Q: The target is a DUF4279 domain-containing protein from Xanthomonadaceae: MLGRLESSHPYRYRVSLALTHPTLSAAELGTVLPVQPDHQGTVGEPRKTPKGGPLPGTYRESFWRHSFDTPQDANVEEFIAGLAETLSPSLPRLLSGGGKARLFIGLFLQQENIGLELSPELMSRCGAVGISLGFDIYGPDPSEGAA

The starting design is a 72-residue minibinder: GKRKITFAEFRALQEDTPGNPPAFAERFHALLAEADPASRAELFEIARRHIRNNGLDDPDRPLTEAGVLRLL

Computed backbone of the complex, before any changes:
């Protein structure tokens, strides 16, 4: 963040939503959106690997995860803003009692520098609904195109 | 005969699966089967990040290679 507000879209991005809750089931968490989860589990159930193999112990909290199809026409902050708006009516109630929500954002840079701006309204809405934003940023391919 | 995993392959693994542990696990194992020692080490670092980002581990324990293989 170098003070630049907006640049071209010189990155690809992926967004996923991760919900956890100490008492609600994964199915209850899944009511947040009419989409199928990529991975889920309910508190108290035996832990399993993503492939379904057994693990010791039980889940200490429920989780529900979904990866979105991200339109690369929209920049990442626009996509996040739309999600926050979509989730605002229901998410605070769903997460009461210790629930947490995180948007996991992968940024895959196509040039050395990018800029983006998270507006005060977006940051306030994320805080109000209980969504954290986690960014995982990957630099551009330094040499693959040189061949 | 193992091979170097390319930057594009590492990028694709990370880009296509960041919130999707089942898909990550499948692709991770496919690459691991082909990886030379240096690429293997990098695959495990990427896997550790994926596991922590998706809450698949116990955060109080070091995530060894054996732990990664058990979790994925």
């Amino acid at each position: 963040m170098l003070g630049r507000l907006e640049s071209s879209h010189p990155y690809r991005y992926r967004v996923s939503l991760a919900l956890t809750h100490p008492t609600l089931s994964a199915a209850e968490l899944g009511t947040v959106l009419p989409v199928q989860p990529d991975h889920q589990g309910t508190v108290g159930e035996p832990r399993k690997t993503p492939k379904g193999g057994p693990l010791p112990g039980t889940y200490r909290e429920s989780f529900w995860r979904h990866s979105f199809d991200t339109p690369q026409d929209a920049n990442v902050e626009e996509f996040i803003a739309g999600l926050a708006e979509t989730l605002s009516p229901s998410l605070p109630r769903l997460l009461s009692g210790g629930g947490k929500a995180r948007l996991f954002i992968g940024l895959f840079l196509q040039q050395e520098n990018i800029g983006l701006e998270l507006s005060p309204e977006l940051m306030s809405r994320c805080g109000a609904v209980g969504i954290s934003l986690g960014f995982d940023i990957y630099g551009p391919d330094p040499s693959e195109g040189a061949a | 005969g193992k091979r170097k995993i390319t930057f594009a392959e590492f990028r694709a693994l990370q880009e296509d699966t960041p919130g999707n542990p089942p898909a990550f696990a499948e692709r991770f194992h496919a690459l691991l089967a082909e990886a030379d020692p240096a690429s293997r080490a990098e695959l495990f670092e990427i896997a550790r990040r994926h596991i922590r980002n998706n809450g698949l581990d116990d955060p109080d324990r070091p995530l060894t290679e054996a732990g990664v293989l058990r979790l994925l």

How does it sit?

A: Every structure and outcome here is predicted, with no binding measured. The binder's first helix lays F7, R11, Q14 and E15 against target R12, F108 and the stretch from Y138 to P142. Binder P18, in the following loop, rests on target strand residues R14 and F104. P21 and P22 open the second helix against target H39 and P50, while third-helix R49 and N53 engage target D136.

Q: Does P18H+E26D make it a weaker binder?

A: Not weaker; it is predicted to be far stronger, and becomes the working design. H18 keeps proline's partners, also reaches target G106, F108 and Y138, and hydrogen-bonds to target D136, which binder R49 and N53 release. Its backbone bonds to target S67. Second-helix D26 forms a salt bridge with target K51 that glutamate lacked. Either mutation could carry the gain.

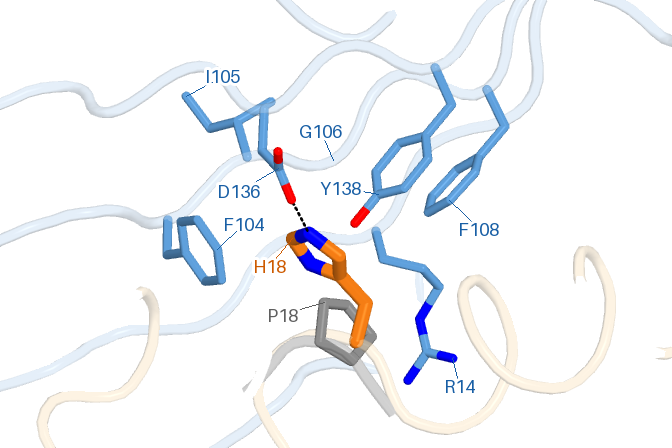
P18H, old side chain gray and new orange, with target residues including F104, F108 and D136 in blue. Here and below, any dashes link polar atoms that lie close in one sampled model; the description keeps to bonds found in a majority of the models.

Q: Quick check on R11K+N53Q+D60E+R70K: gain, loss, or wash?

A: A large predicted loss. K11 keeps arginine's contacts and adds a salt bridge to target D141, while Q53 trades a backbone bond to target R102 for a hydrogen bond to D136. Loop residue E60 still pairs with target R60, and fourth-helix K70 stays peripheral. Binder E15, D16 and H18 lose backbone bonds to target R14 and S67, suggesting that these conservative swaps together unsettle the fit.

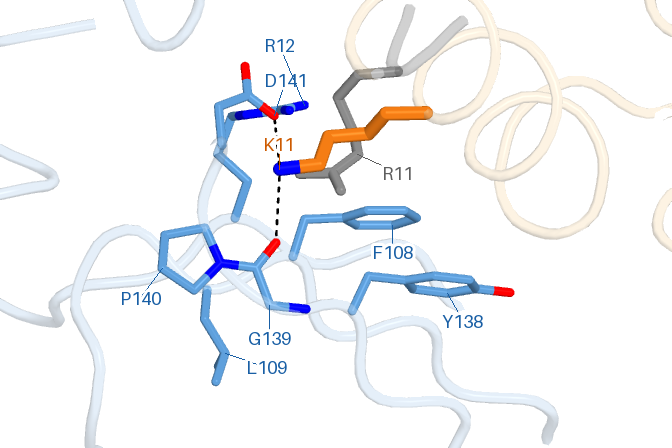
R11K with target F108, G139 and D141.

Q: Is F7Y+P22N harmful or helpful to the complex?

A: Harmful, as modelled. Y7 keeps its packing and adds a hydrogen bond to target G139's backbone. N22 bonds to target P50 and K51 but gives up proline's packing against target D38, H39 and P50. The new bonds may not repay the loss of a rigid, snug helix start.

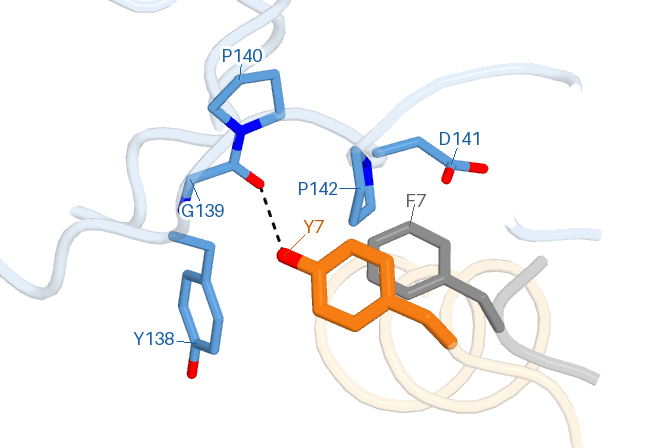
F7Y with target G139, D141 and P142.

Q: Is G19R+N20H an upgrade over the working design?

A: No, it is a large predicted downgrade. Loop residue G19 only grazed the target, whereas arginine presses its positive charge against target R14. H20 touches target D38 as asparagine did. Binder E15 and D16 lose their backbone bonds to target R14, and H18 its bond to target D136. Crowding and repulsion are plausible causes.

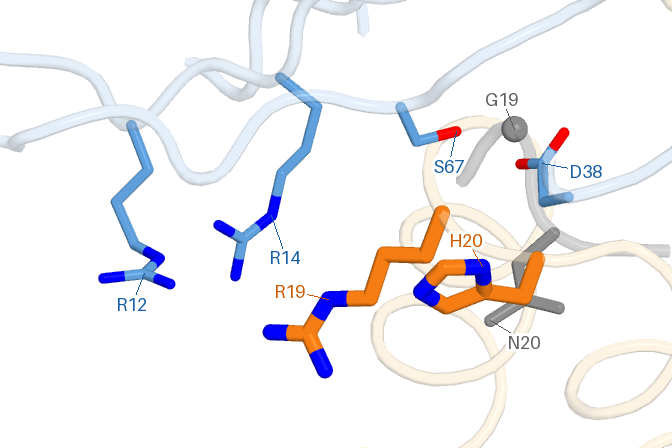
G19R+N20H with target R14, D38 and S67, the old binder overlaid on the new pose.

Q: How does H18F+A41E+N53Q+D60E change affinity?

A: It is expected to lower it greatly. F18 packs broadly across the same strands but cannot make histidine's hydrogen bond to target D136. Q53 loses the backbone bond to target R102, E60 keeps its salt bridge, and third-helix position 41 remains outside the interface. The site may want a polar ring, though this round does not isolate that.

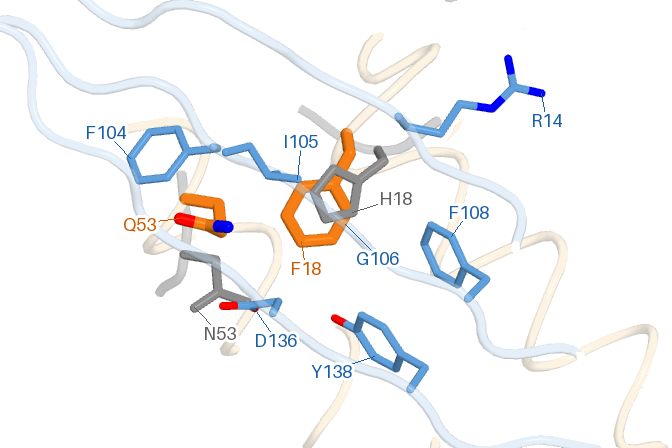
H18F+N53Q with target F104, D136 and Y138.

Q: What is the verdict on K4P+H18F+H50F+L69A: help, hindrance, or neither?

A: A large predicted hindrance. F18 again lacks the bond to target D136, and here also leaves target Y138. Binder positions 4, 50 and 69 have no lasting target contact before or after. That strengthens the case for histidine, although those mutations could disturb the binder's own fold.

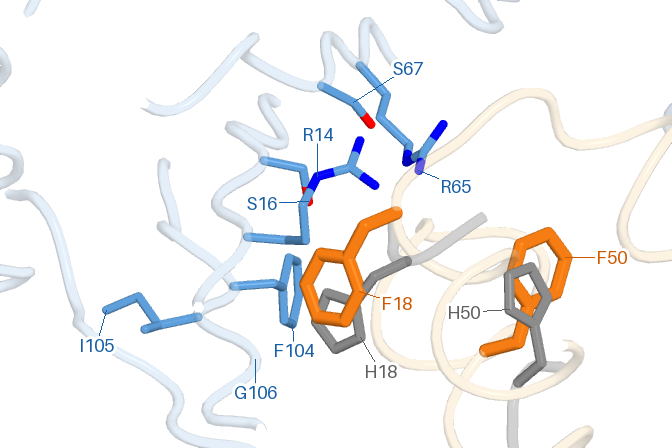
H18F+H50F with target R14, S67 and F104.

Q: Does F7M+R11T+P22G+L71M weaken binding?

A: Yes, the prediction is weaker binding. M7 keeps target D141 but loses P142. Short T11 gives up arginine's hold on target F108 and G139, and G22 merely brushes the loop that proline sat against. M71 meets target L55 as leucine did. The interface seems to thin in several places at once.

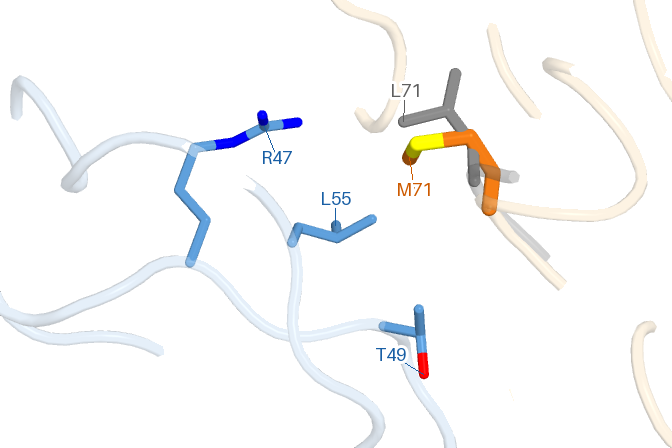
L71M with target R47, T49 and L55.

Q: And E15D+P21V+R70E+L71I: gain, loss, or wash?

A: A predicted loss. D15 forms salt bridges with both target R12 and R14, where glutamate paired only with R12, but V21 loses proline's contact with target R65. In the fourth helix, E70 settles against target L55 as I71 leaves it. Binder D16 and H18 also lose backbone bonds, which may outweigh the added charge pairing.

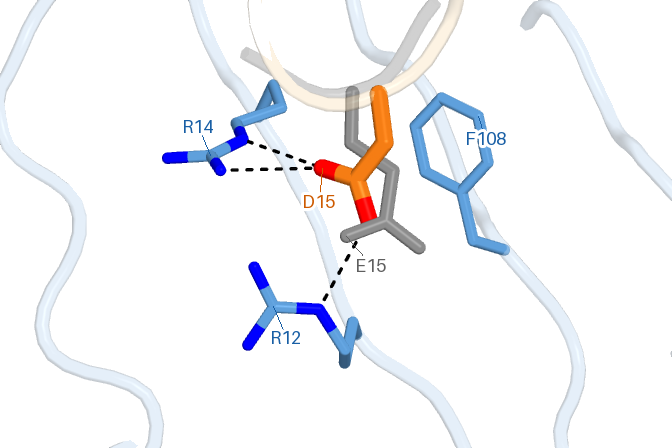
E15D with target R12, R14 and F108.

Q: Is F10T+L13F+H29F+R61I harmful or helpful?

A: Helpful, by prediction, and these mutations join the working design. Second-helix F29 lies against target K51, where histidine made no lasting contact; a nonpolar ring suits lysine's hydrocarbon stem. Binder positions 10, 13 and 61 stay off the target but could contribute indirectly. Elsewhere, R11 gains target Y138 and G19's backbone bonds to target R65, while L71 loosens from target L55.

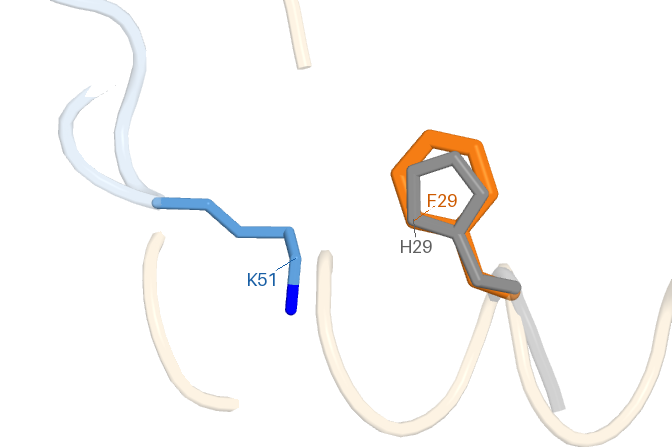
H29F with target K51.

Q: Is R11N+P21M+F29H+L72Y an upgrade on that?

A: No, it is a computed downgrade. N11 scarcely reaches target F108 and Y138 and drops the bond to G139. Restoring H29 removes the ring's contact with target K51, and terminal Y72 loses a backbone bond to target T49. M21 keeps proline's partners, so the other mutations look likelier causes.

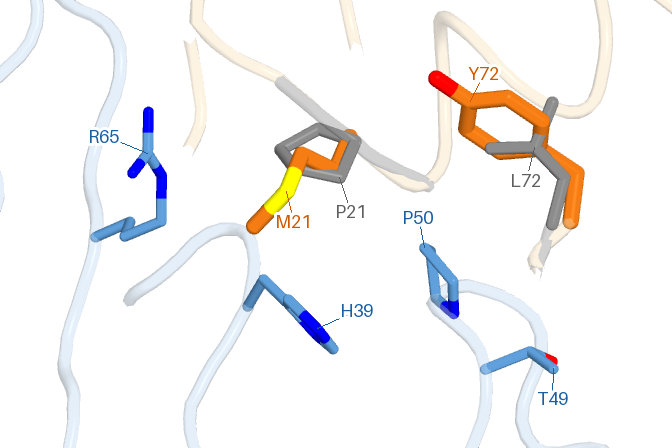
P21M+L72Y with target H39, T49, P50 and R65.

Q: What does N20L+L71F do to affinity?

A: It is predicted to lower it. L20 keeps target D38 and adds S67, and F71 rests on target L55, which leucine only skimmed. However, binder H18 and G19 lose their backbone bonds to target S67 and R65. Extra packing apparently fails to make up for a less well-seated loop.

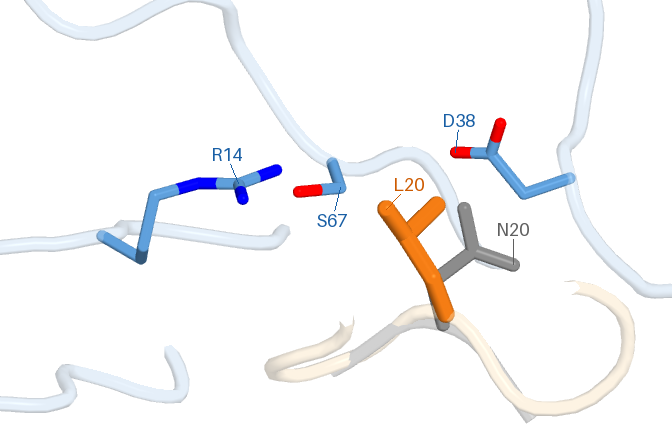
N20L with target R14, D38 and S67.

Q: Is G19E+L56N+D58W+L72T a help, a hindrance, or neither?

A: A large hindrance, as modelled. E19 pairs with target R14 but approaches the like-charged target D69 and loses glycine's bond to R65. In the binder's later loop, N56 leaves target P50, and W58 replaces a salt bridge to target R47 with packing. T72 loses the bond to target T49. With both charges faring badly at binder position 19, size may be the problem.

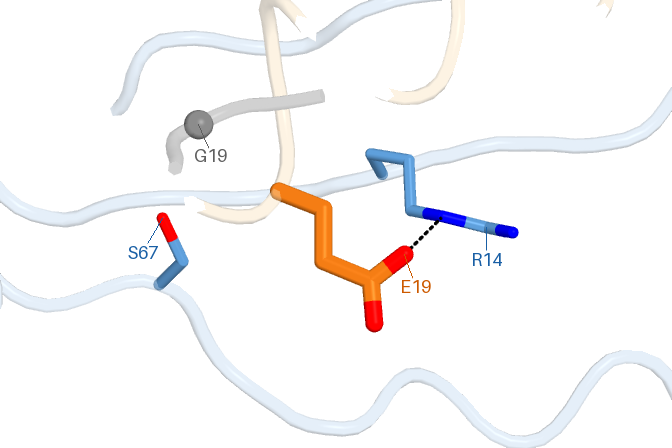
G19E with target R14 and S67, the old binder overlaid on the new pose.

Q: Does G19N+F29L+N53T+D58Q make a weaker binder?

A: Yes, it is expected to be weaker. N19 replaces glycine's backbone bond with hydrogen bonds to target S16 and R65, and L29 still meets target K51. But T53 loses target R102 and F104, and neutral Q58 touches target R47 without a salt bridge. Those losses could explain the result without implicating N19.

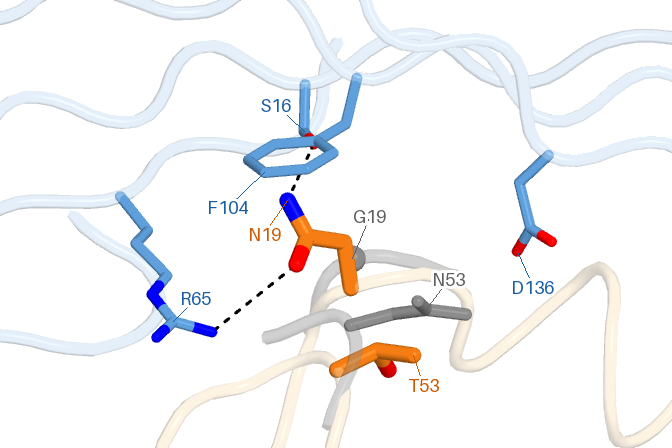
G19N+N53T with target S16, R65 and F104.

Q: F7R+Q14G+N53Y+D58Y: gain, loss, or wash?

A: A computed loss. Y53 spreads onto target G134, F135 and D136, though it drops the backbone bond to R102. R7 exchanges some of phenylalanine's packing for a bond to target P140, G14 largely surrenders target Y138, and Y58 touches target R47 and Y59 without pairing charges. Glycine may also weaken the first helix.

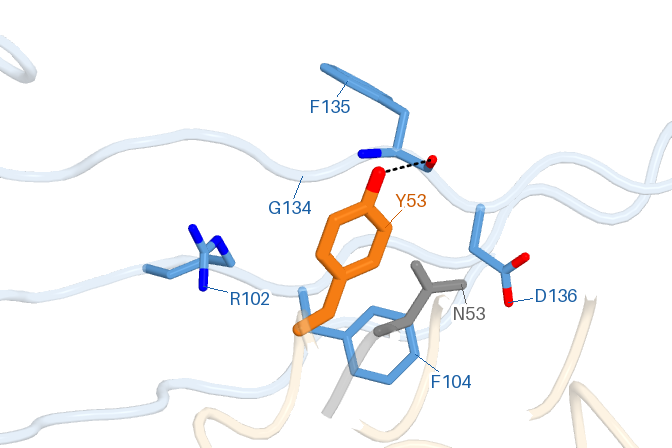
N53Y with target R102, F104, F135 and D136.

Q: Does F7R+F29I+L56K+D58F harm or help the complex?

A: It is predicted to harm it. R7 hardly meets the target loop that phenylalanine covered, and I29 loses target K51. K56 shifts from target P50 to F63, while F58 touches target R47 but cannot form a salt bridge. The cost is probably shared.

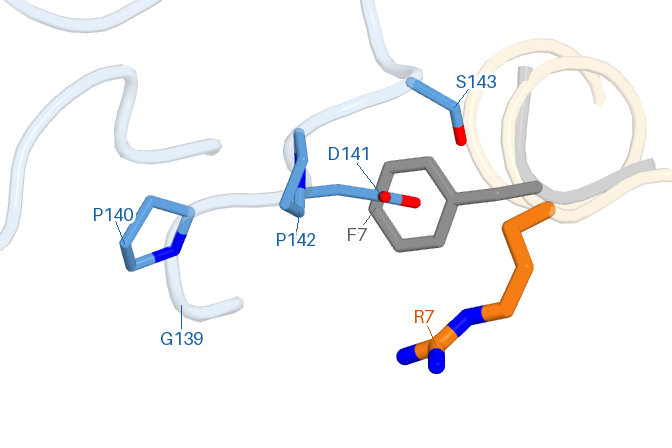
F7R with target P140, D141 and P142.

Q: Is N53K+R70T an upgrade?

A: No, it is a predicted sideways move, so the working design stays. K53 keeps asparagine's contacts with target R102 and F104 and adds a salt bridge to D136. Binder position 70 remains marginal. The contacts do not explain why the added bridge brings no clear gain.

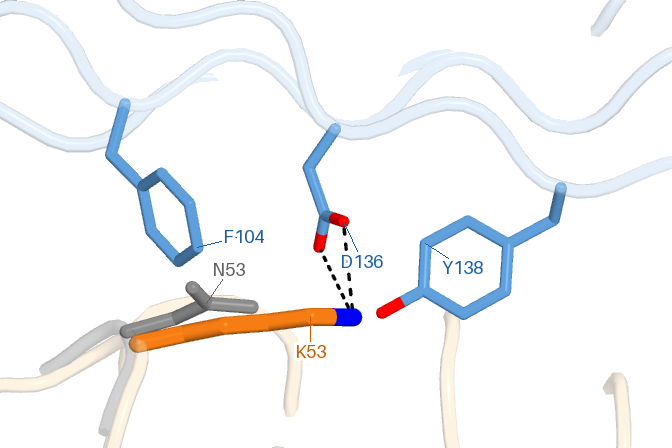
N53K with target F104, D136 and Y138.

Q: Which design comes out best?

A: The one carrying P18H+E26D and F10T+L13F+H29F+R61I, predicted to bind far better than the start, with a confidently modelled interface: GKRKITFAETRAFQEDTHGNPPAFADRFFALLAEADPASRAELFEIARRHIRNNGLDDPDIPLTEAGVLRLL

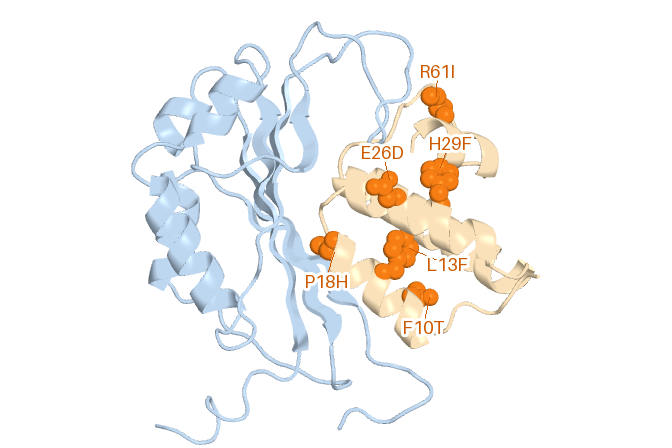
The whole final complex, target pale blue and binder pale orange, with side chains that differ from the start as orange spheres.

Q: What does this target want from a binder?

A: Mutations come in groups here, so individual preferences are inferences. The predictions favor histidine at binder position 18, packing across the target's strands while bonding to its D136, followed by compact G19 and N20 and rigid P21 and P22. On the first helix, they favor aromatic F7 against target P140 to P142, long R11 across target F108 and Y138, and acidic E15 beside target R12. Target K51 suits an acid and a nonpolar ring, binder D26 and F29, and target R47 suits acidic D58. Binder position 53 appears to accept asparagine or lysine.

The predictions disfavor phenylalanine at binder position 18, large charged residues at 19, short side chains at 11 and removing the charge at 58. They also warn against adding side-chain contacts at the expense of backbone hydrogen bonds to target R14, R65 and S67.